# Designing a nanobody against a putative Hpt protein

The target is a putative Hpt protein from Pseudomonadota.

Target sequence: MSGDKIVVVIDRDLEDIVPGYIENRHKDIEALRKAVEEGDTETANVLGHRMKGSGAGYGFDEITEIGRHIETSAKSNDIDGVKKGVADLESYLQRVEVTYE

Starting nanobody, numbered sequentially along the chain: QVQLVESGGGLVQAGDSLTLSCAASGRTSSLGGMGWFRQHPGKEREFVASIRLSDGSTYYADSVKGRFTISRDDVKNMVYLQMNSLKPEDTAVYYCAASPVHDPDAFLYEVVYWGQGTQVTVSS

This is the structural model for those sequences.
């Protein structure tokens, strides 16, 4: 169960740009971990909002939903909610396998 | 897979107006947003404006709000930047930008297609 792959089917027209999008999400994890350590809910809010705004355009609906969760948690000053969202993002990125059609 | 071609740059006087155009071609159906960045000499590119292609929702950098307007012609796959009340500090190379990202304010962090740039020079 934990560690099962998540297959995401994405438009082949996006094949050349999906790896860069994913790399930016790994950078987001690093920035969010720092924000959690510092109690910086403002940065978490911004990064959550950006993720929410970007995932669906590529076909990563789950990234949009994780971003929404992080944004909502940050707005409520719920740093534990932000931590959970970061863990969910990290798990998702480790499990996701992209196929193109 | 998407090509962006800017036009409309040039030399103008402070206080003048200028309209930039960007034509998108190729596999444009994958695009969610388009916009404009600019690069001052010796500096990194900075965001100017973006527009969601589906409904025309817009986002602007604070430095240009009230003076610049981004718009789209859906039929022609064209995006425009109307620049009013130009100042010498608006002097820059202006780049058209595009992305699959639909959210205009998220767009500025997720650009994947760039034009070649068009020079705008505003003399005092």
């Amino acid at each position: 169960m934990s560690g099962d792959k998540i297959v995401v089917v994405i438009d082949r027209d996006l094949e050349d740009i999906v790896p860069g999008y994913i790399e930016n999400r790994h950078k987001d994890i690093e920035a969010l971990r720092k924000a959690v350590e510092e109690g910086d809910t403002e940065t978490a809010n911004v990064l959550g909002h950006r993720m929410k705004g970007s995932g669906a355009g590529y076909g990563f609906d789950e990234i949009t939903e994780i971003g929404r969760h992080i944004e909502t948690s940050a707005k409520s000053n719920d740093i534990d909610g932000v931590k959970k969202g970061v863990a969910d993002l990290e798990s998702y990125l480790q499990r996701v396998e992209v196929t193109y059609e | 897979q998407v090509q962006l071609v800017e036009s409309g740059g040039g030399l103008v006087q402070a206080g003048d107006s200028l309209t930039l155009s960007c034509a998108a071609s190729g596999r444009t159906s994958s695009l969610g947003g388009m916009g404009w960045f600019r690069q001052h000499p010796g500096k990194e590119r900075e965001f100017v404006a973006s527009i969601r292609l589906s409904d025309g929702s817009t986002y602007y950098a604070d430095s240009v709000k009230g003076r610049f307007t981004i718009s789209r012609d859906d039929v022609k796959n064209m995006v425009y930047l109307q620049m009013n009340s130009l100042k010498p500090e608006d002097t820059a190379v202006y780049y058209c930008a595009a992305s699959p990202v639909h959210d205009p304010d998220a767009f500025l962090y997720e650009v994947v297609y760039w034009g070649q740039g068009t020079q705008v020079t505003v003399s005092s």

All structures, and all verdicts on whether a mutation helps or harms binding, come from computation rather than measurement.

1. What does Pro100Ser+His102Tyr+Val112Ile+Tyr113Lys do to the starting nanobody? Predicted affinity falls sharply, and the variant cannot be placed reliably on the target. In the starting design, which remains the working design, Pro100 rests against target Leu14, Ile17 and Tyr58, and Val112 against Ile17. Putting a polar serine on this hydrophobic patch may be costly, though any of the four CDR3 mutations could contribute.

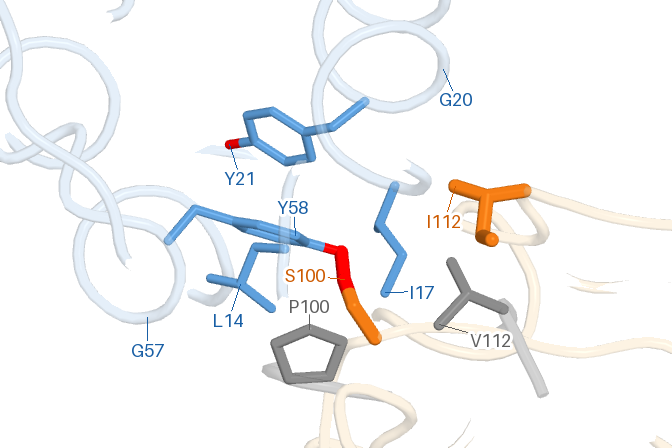
Pro100Ser and Val112Ile near target Leu14, Ile17 and Tyr58, with old side chains gray, new ones orange and target residues blue. Each close-up shows one of several predicted models, with close polar atoms joined by dashes; only those that persist from model to model count as bonds in the text.

2. How does Asp105Glu fare on its own? It is predicted to be beneficial and enters the working design. Glu105 keeps the hydrogen bond to target His49 but no longer packs against it. Meanwhile, binder His102 settles against target Gly57, Ala106 meets Arg50, and Glu110 hydrogen-bonds to Asn24. The longer side chain may let CDR3 sit better while still reaching His49.

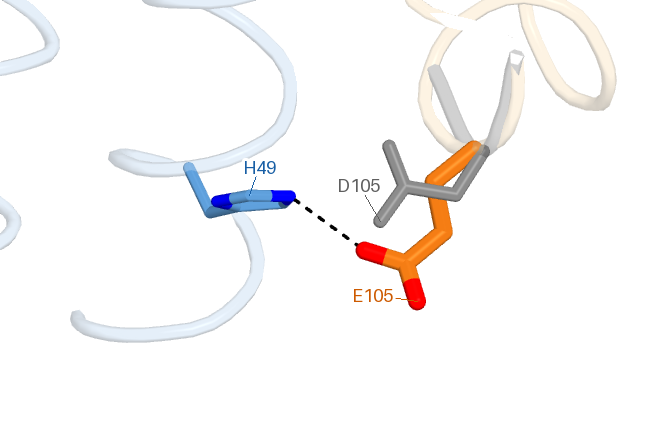
Asp105Glu beside target His49.

3. What happens with Arg27Gly+Ser30Gly+Glu110Leu+Val112Lys? The variant ranks far lower and has no dependable binding mode. The new side chains cannot make the salt bridges from binder Arg27 to target Asp13 or from binder Glu110 to target Arg25. Lys112 also brings charge to where valine touched target Ile17, so there are several plausible causes.

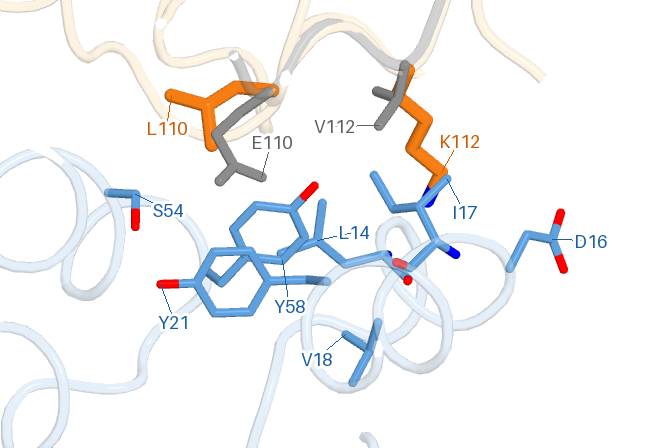
Glu110Leu and Val112Lys with target Ile17, Tyr21, Ser54 and Tyr58.

4. Does CDR3 accept Val101Ser+His102Asn+Asp103Thr+Tyr109Glu? Predicted affinity drops steeply, leaving the docking uncertain. Binder residues 101 to 103 lie along target Gly53, Ser54, Gly57 and Tyr58, while Tyr109 both packs against and hydrogen-bonds to target Arg50. With all four replaced, the cause cannot be singled out.

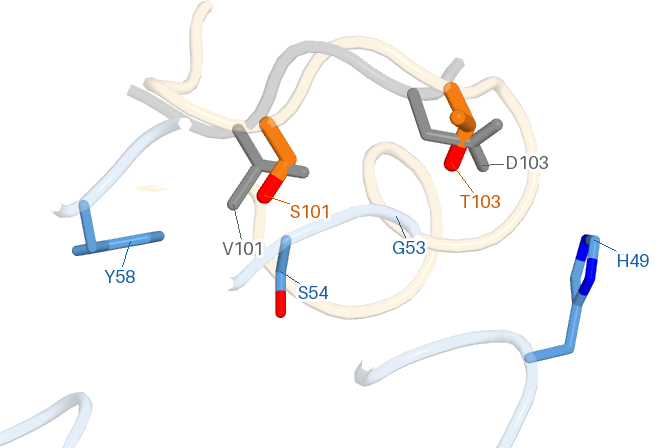
Val101Ser and Asp103Thr near target His49, Gly53, Ser54 and Tyr58.

5. And Val101Ser alone? It is predicted to be strongly deleterious, enough by itself to leave no reliable complex. Valine nestles against target Ser54 and Tyr58. Serine is smaller and polar, which suggests that this site needs nonpolar packing.

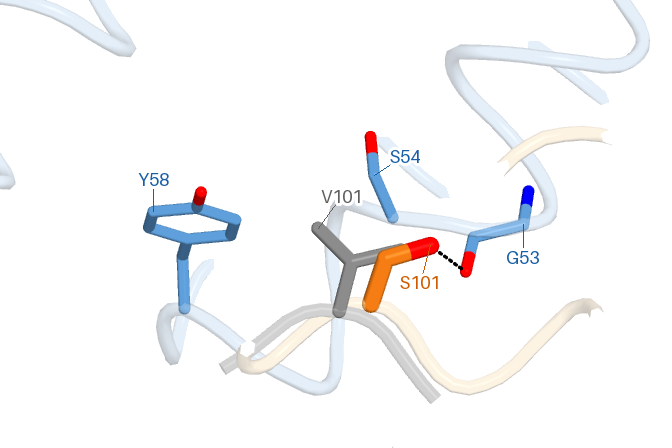
Val101Ser next to target Gly53, Ser54 and Tyr58.

6. Where does Pro100Ser+His102Phe+Glu105Asp+Val112Ile rank? It ranks far lower, with no trustworthy placement. Like the first variant, it alters both Pro100 and Val112, which share target Ile17, and it also shortens the binder's link to target His49. Suspicion of the recurring pair grows, but neither mutation is isolated.

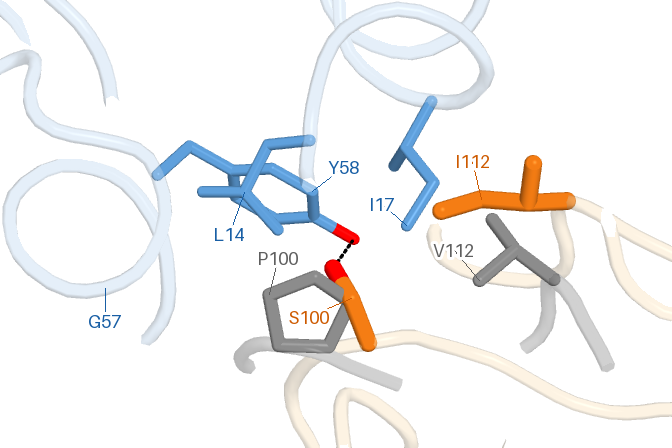
Pro100Ser and Val112Ile with target Leu14, Ile17, Gly57 and Tyr58.

7. What comes of Arg27Met+Pro100Asp+Asp103Ser+Tyr109Leu? Predicted affinity falls a long way, and no clear docking emerges. Met27 lacks the charge to pair with target Asp13, and Leu109 has no hydroxyl to offer target Arg50. Asp100 puts an acid where proline covered hydrophobic side chains, probably a further penalty.

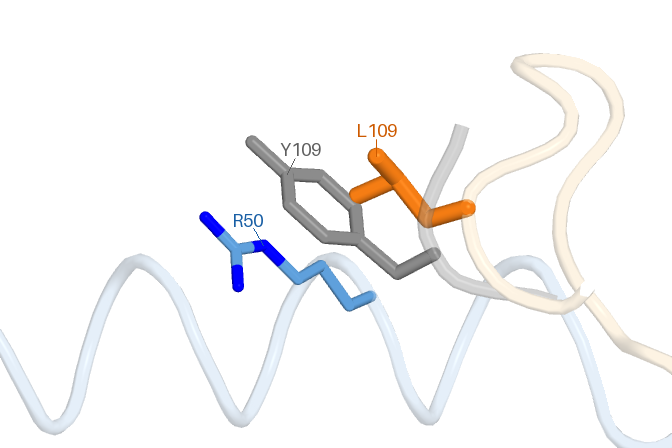
Tyr109Leu beside target Arg50.

8. Is there room for Val101Gln+Tyr109Trp? The pair is predicted to be strongly deleterious, and the nanobody's position becomes uncertain. Glutamine is long and polar where valine fitted against target Ser54 and Tyr58. Tryptophan keeps an aromatic ring for target Arg50, but is bulkier and lacks the hydroxyl. Either could be responsible.

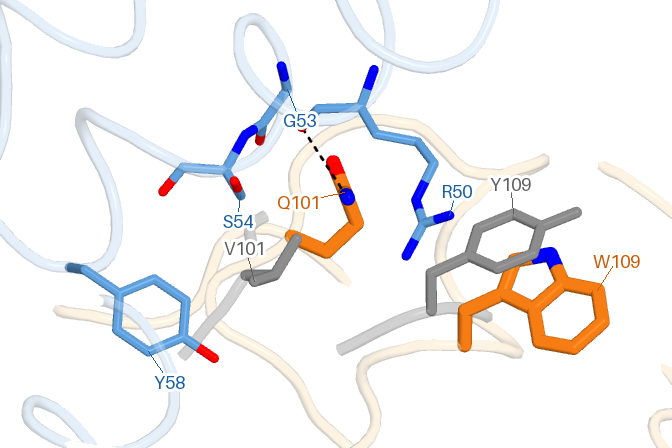
Val101Gln and Tyr109Trp with target Arg50, Ser54 and Tyr58.

9. How does the target receive Arg27Asn+Ser30Val+Val101Tyr+Ala106Leu? This variant ranks much lower and lacks a credible complex. Binder Val101 and Ala106 sit close against the target helix carrying Arg50, Gly53 and Ser54, so larger side chains may crowd it. Asn27 also gives up the charge that paired with target Asp13.

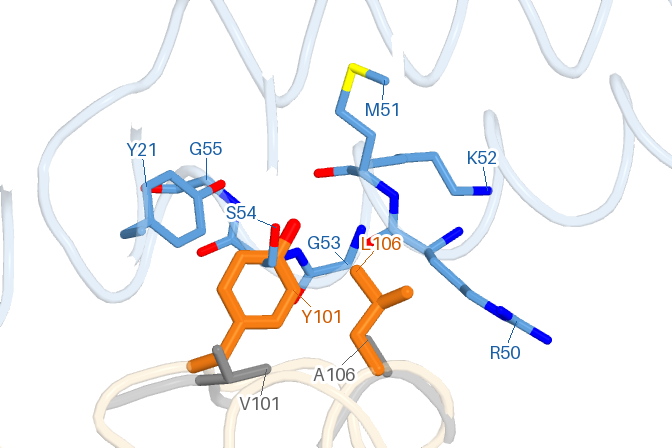
Val101Tyr and Ala106Leu along target Arg50, Gly53 and Ser54.

10. What is the effect of Asp103Leu+Tyr109Lys? Predicted affinity falls sharply, without a settled binding mode. Leucine adds bulk where aspartate lay against target Gly53. Lysine replaces the tyrosine that engaged target Arg50 with a like charge, making repulsion a possible cause.

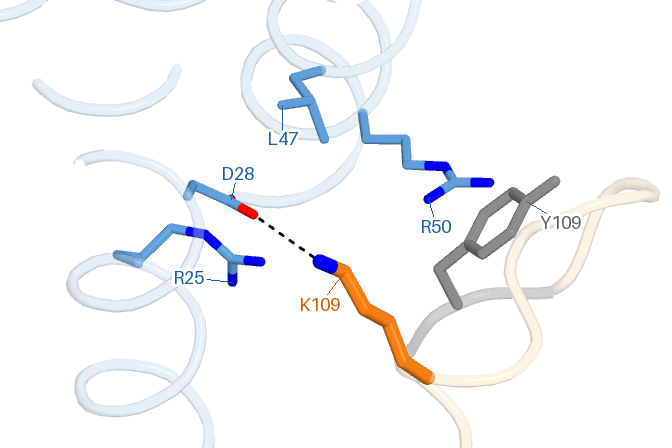
Tyr109Lys near target Arg25, Asp28, Leu47 and Arg50.

11. What about Val101Pro+Asp103Asn? It ranks lower, although a complex still forms in the prediction. Pro101 keeps valine's contacts with target Ser54 and Tyr58, as might be expected of a compact nonpolar residue, and Asn103 stays on Gly53. Binder Pro100 gains target Gly57 and Glu110 gains Tyr58, but His102 leaves Gly57 and Tyr109 loses its hydrogen bond to Arg50. Those losses may outweigh the gains.

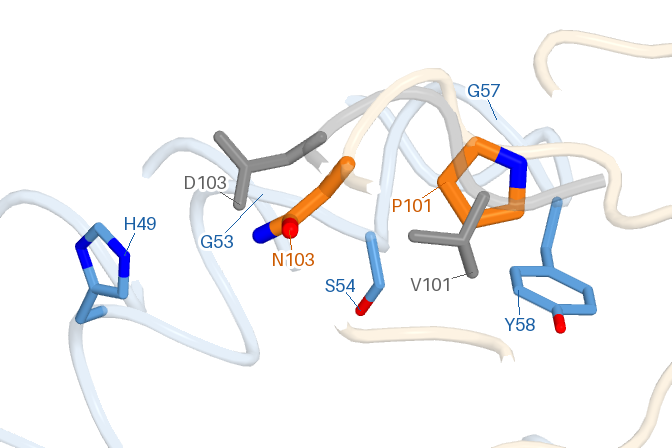
Val101Pro and Asp103Asn with target Gly53, Ser54 and Tyr58.

12. How does Ser30Thr+His102Tyr+Asp103Ser+Tyr109Val compare? It is predicted to be strongly deleterious. Binder Thr30 adds target Asp13 to serine's contact with Leu14, while Tyr102 and Ser103 keep their partners. However, Val109 touches target Arg50 without hydrogen-bonding to it, and Glu110 loses its bond to Asn24. Extra packing by binder Glu105 and Ala106 apparently does not compensate.

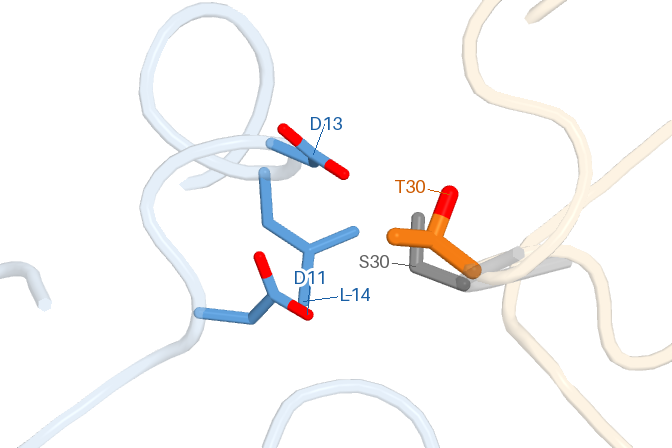
Ser30Thr near target Asp11, Asp13 and Leu14.

13. What follows from Arg27Lys+Ser30Val+His102Phe+Glu110Asn? Predicted affinity drops greatly. Lys27 preserves the salt bridge to target Asp13, and Val30 and Phe102 broaden their packing. Asn110, though, only grazes the target, giving up glutamate's salt bridge to Arg25 and hydrogen bond to Asn24. Binder Ala106, Tyr109 and Tyr113 lose contacts too, suggesting that the acid at 110 helps anchor the loop.

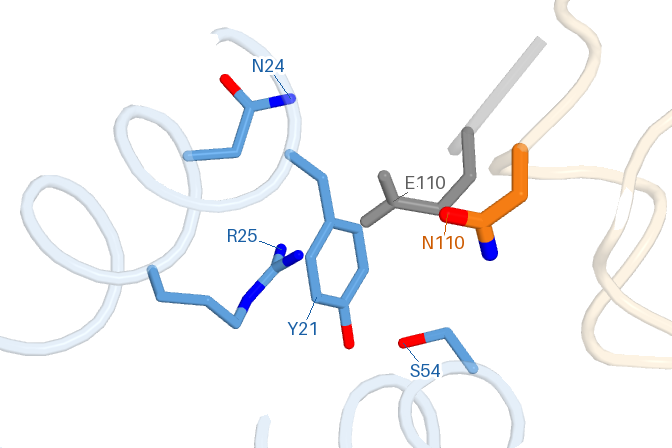
Glu110Asn with target Tyr21, Asn24, Arg25 and Ser54.

14. Does Glu105Asp+Leu108Glu change the ranking? The variant ranks lower. Asp105 still hydrogen-bonds to target His49, and neither residue at 108 makes lasting contact, but binder Val101 slips off target Tyr58. This agrees with the earlier preference for Glu105, although Glu108 may contribute.

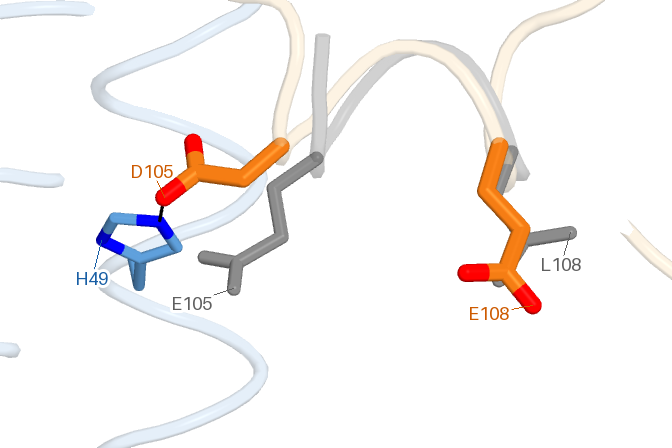
Glu105Asp and Leu108Glu, with target His49.

15. What does Val101Met+Tyr109His+Glu110Ile+Tyr113Glu bring? Predicted affinity falls heavily, and no placement is convincing. Ile110 cannot supply glutamate's polar bonds to target Asn24 and Arg25, and Met101 may be too long for valine's site. The tyrosines that met target Arg50 and Ile17 are also gone, so the cause stays unresolved.

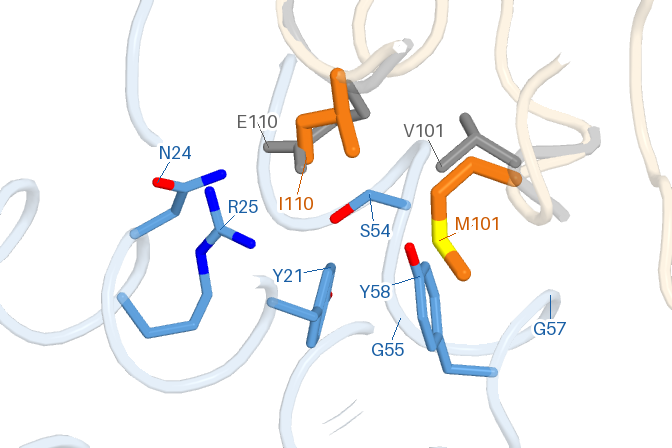
Glu110Ile and Val101Met with target Asn24, Arg25, Ser54 and Tyr58.

16. How does Ser30Ile+Leu108Pro fare? Predicted affinity rises, and both mutations join the working design. In CDR1, Ile30 covers target Asp13 as well as Leu14, although binder Tyr113 leaves target Ile17. Pro108 has no lasting contact but may stiffen CDR3. Thr30 and Val30 reached the same partners in lower-ranked variants, so that packing alone does not guarantee a gain.

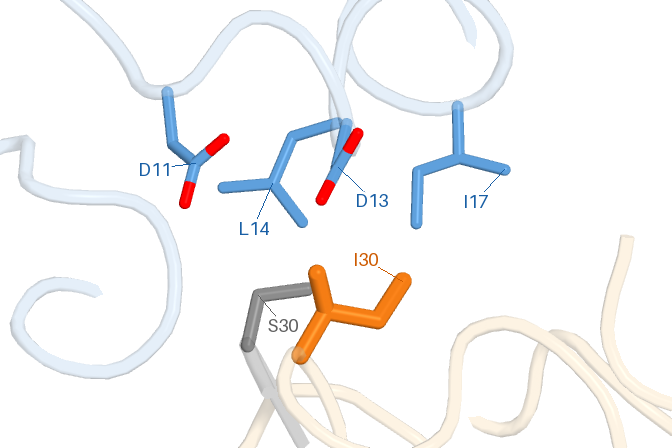
Ser30Ile near target Asp13, Leu14 and Ile17.

17. What is predicted for Pro100Met+Asp103Gln+Glu110Gln+Val112Leu? It is strongly deleterious in the prediction, with no dependable complex. Gln110 resembles glutamate but lacks the charge for target Arg25. Met100 and Leu112 remain nonpolar, yet may fit poorly around target Ile17, and Gln103 adds length at Gly53. Their effects cannot be separated.

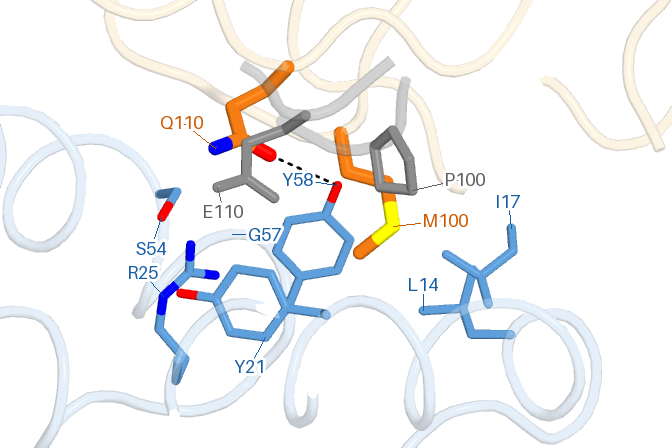
Pro100Met and Glu110Gln with target Leu14, Ile17, Arg25 and Tyr58.

18. Where does Gly32Tyr+Gly33Arg+Glu110Asp+Val112Ala land? It ranks higher and becomes the working design. Asp110 keeps target Tyr21, Asn24 and Arg25, and trades packing on Ser54 for packing and a backbone hydrogen bond with Tyr58. Ala112 still touches target Ile17. Binder Pro100 gains target Gly57, and Tyr113 packs against and hydrogen-bonds to Asp16. Shorter side chains may let CDR3 settle closer. Tyr32 only brushes target Gly57 and Arg33 has no steady partner, but indirect contributions remain possible.

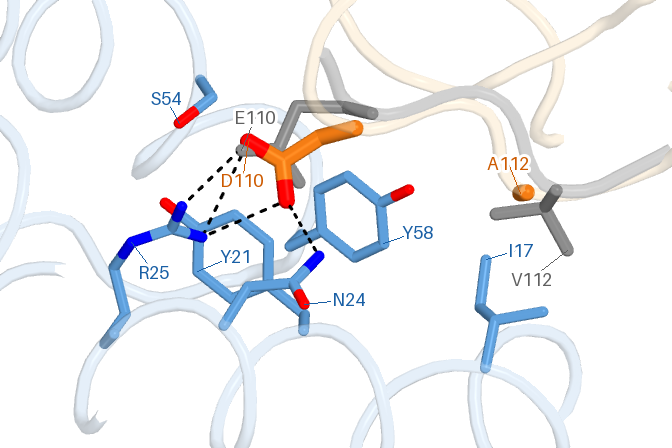
Glu110Asp and Val112Ala with target Ile17, Tyr21, Asn24, Arg25 and Tyr58.

The best design overall carries Ser30Ile+Gly32Tyr+Gly33Arg+Asp105Glu+Leu108Pro+Glu110Asp+Val112Ala. It ranks far higher than the start, and its interface is predicted with confidence.

Final sequence: QVQLVESGGGLVQAGDSLTLSCAASGRTSILYRMGWFRQHPGKEREFVASIRLSDGSTYYADSVKGRFTISRDDVKNMVYLQMNSLKPEDTAVYYCAASPVHDPEAFPYDVAYWGQGTQVTVSS

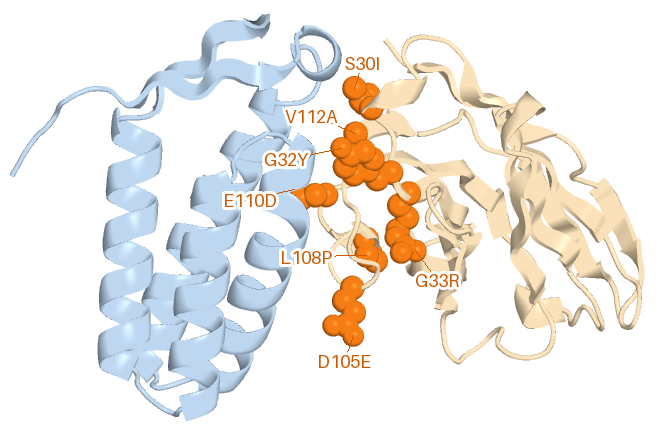
The final complex, with the target pale blue, the binder pale orange and side chains that differ from the start as orange spheres.

What does this target want from a binder? The predictions favor compact nonpolar side chains over target Leu14, Ile17, Ser54 and Tyr58, supplied here by Ile30, Pro100, Val101 and Ala112. Binder Asp103 and Ala106 fit close against target Gly53.

Around this core, they favor matched polar partners: a positive residue at binder position 27 for target Asp13, glutamate at 105 for His49, tyrosine at 109 for Arg50, an acid at 110 for Asn24 and Arg25, and tyrosine at 113 for Asp16 and Ile17.

They disfavor polar or bulky residues at binder position 101, replacing Pro100 or Tyr109, and removing the charge at 110. Only Asp105Glu and Val101Ser were tested alone, so the other preferences are inferred from combined mutations.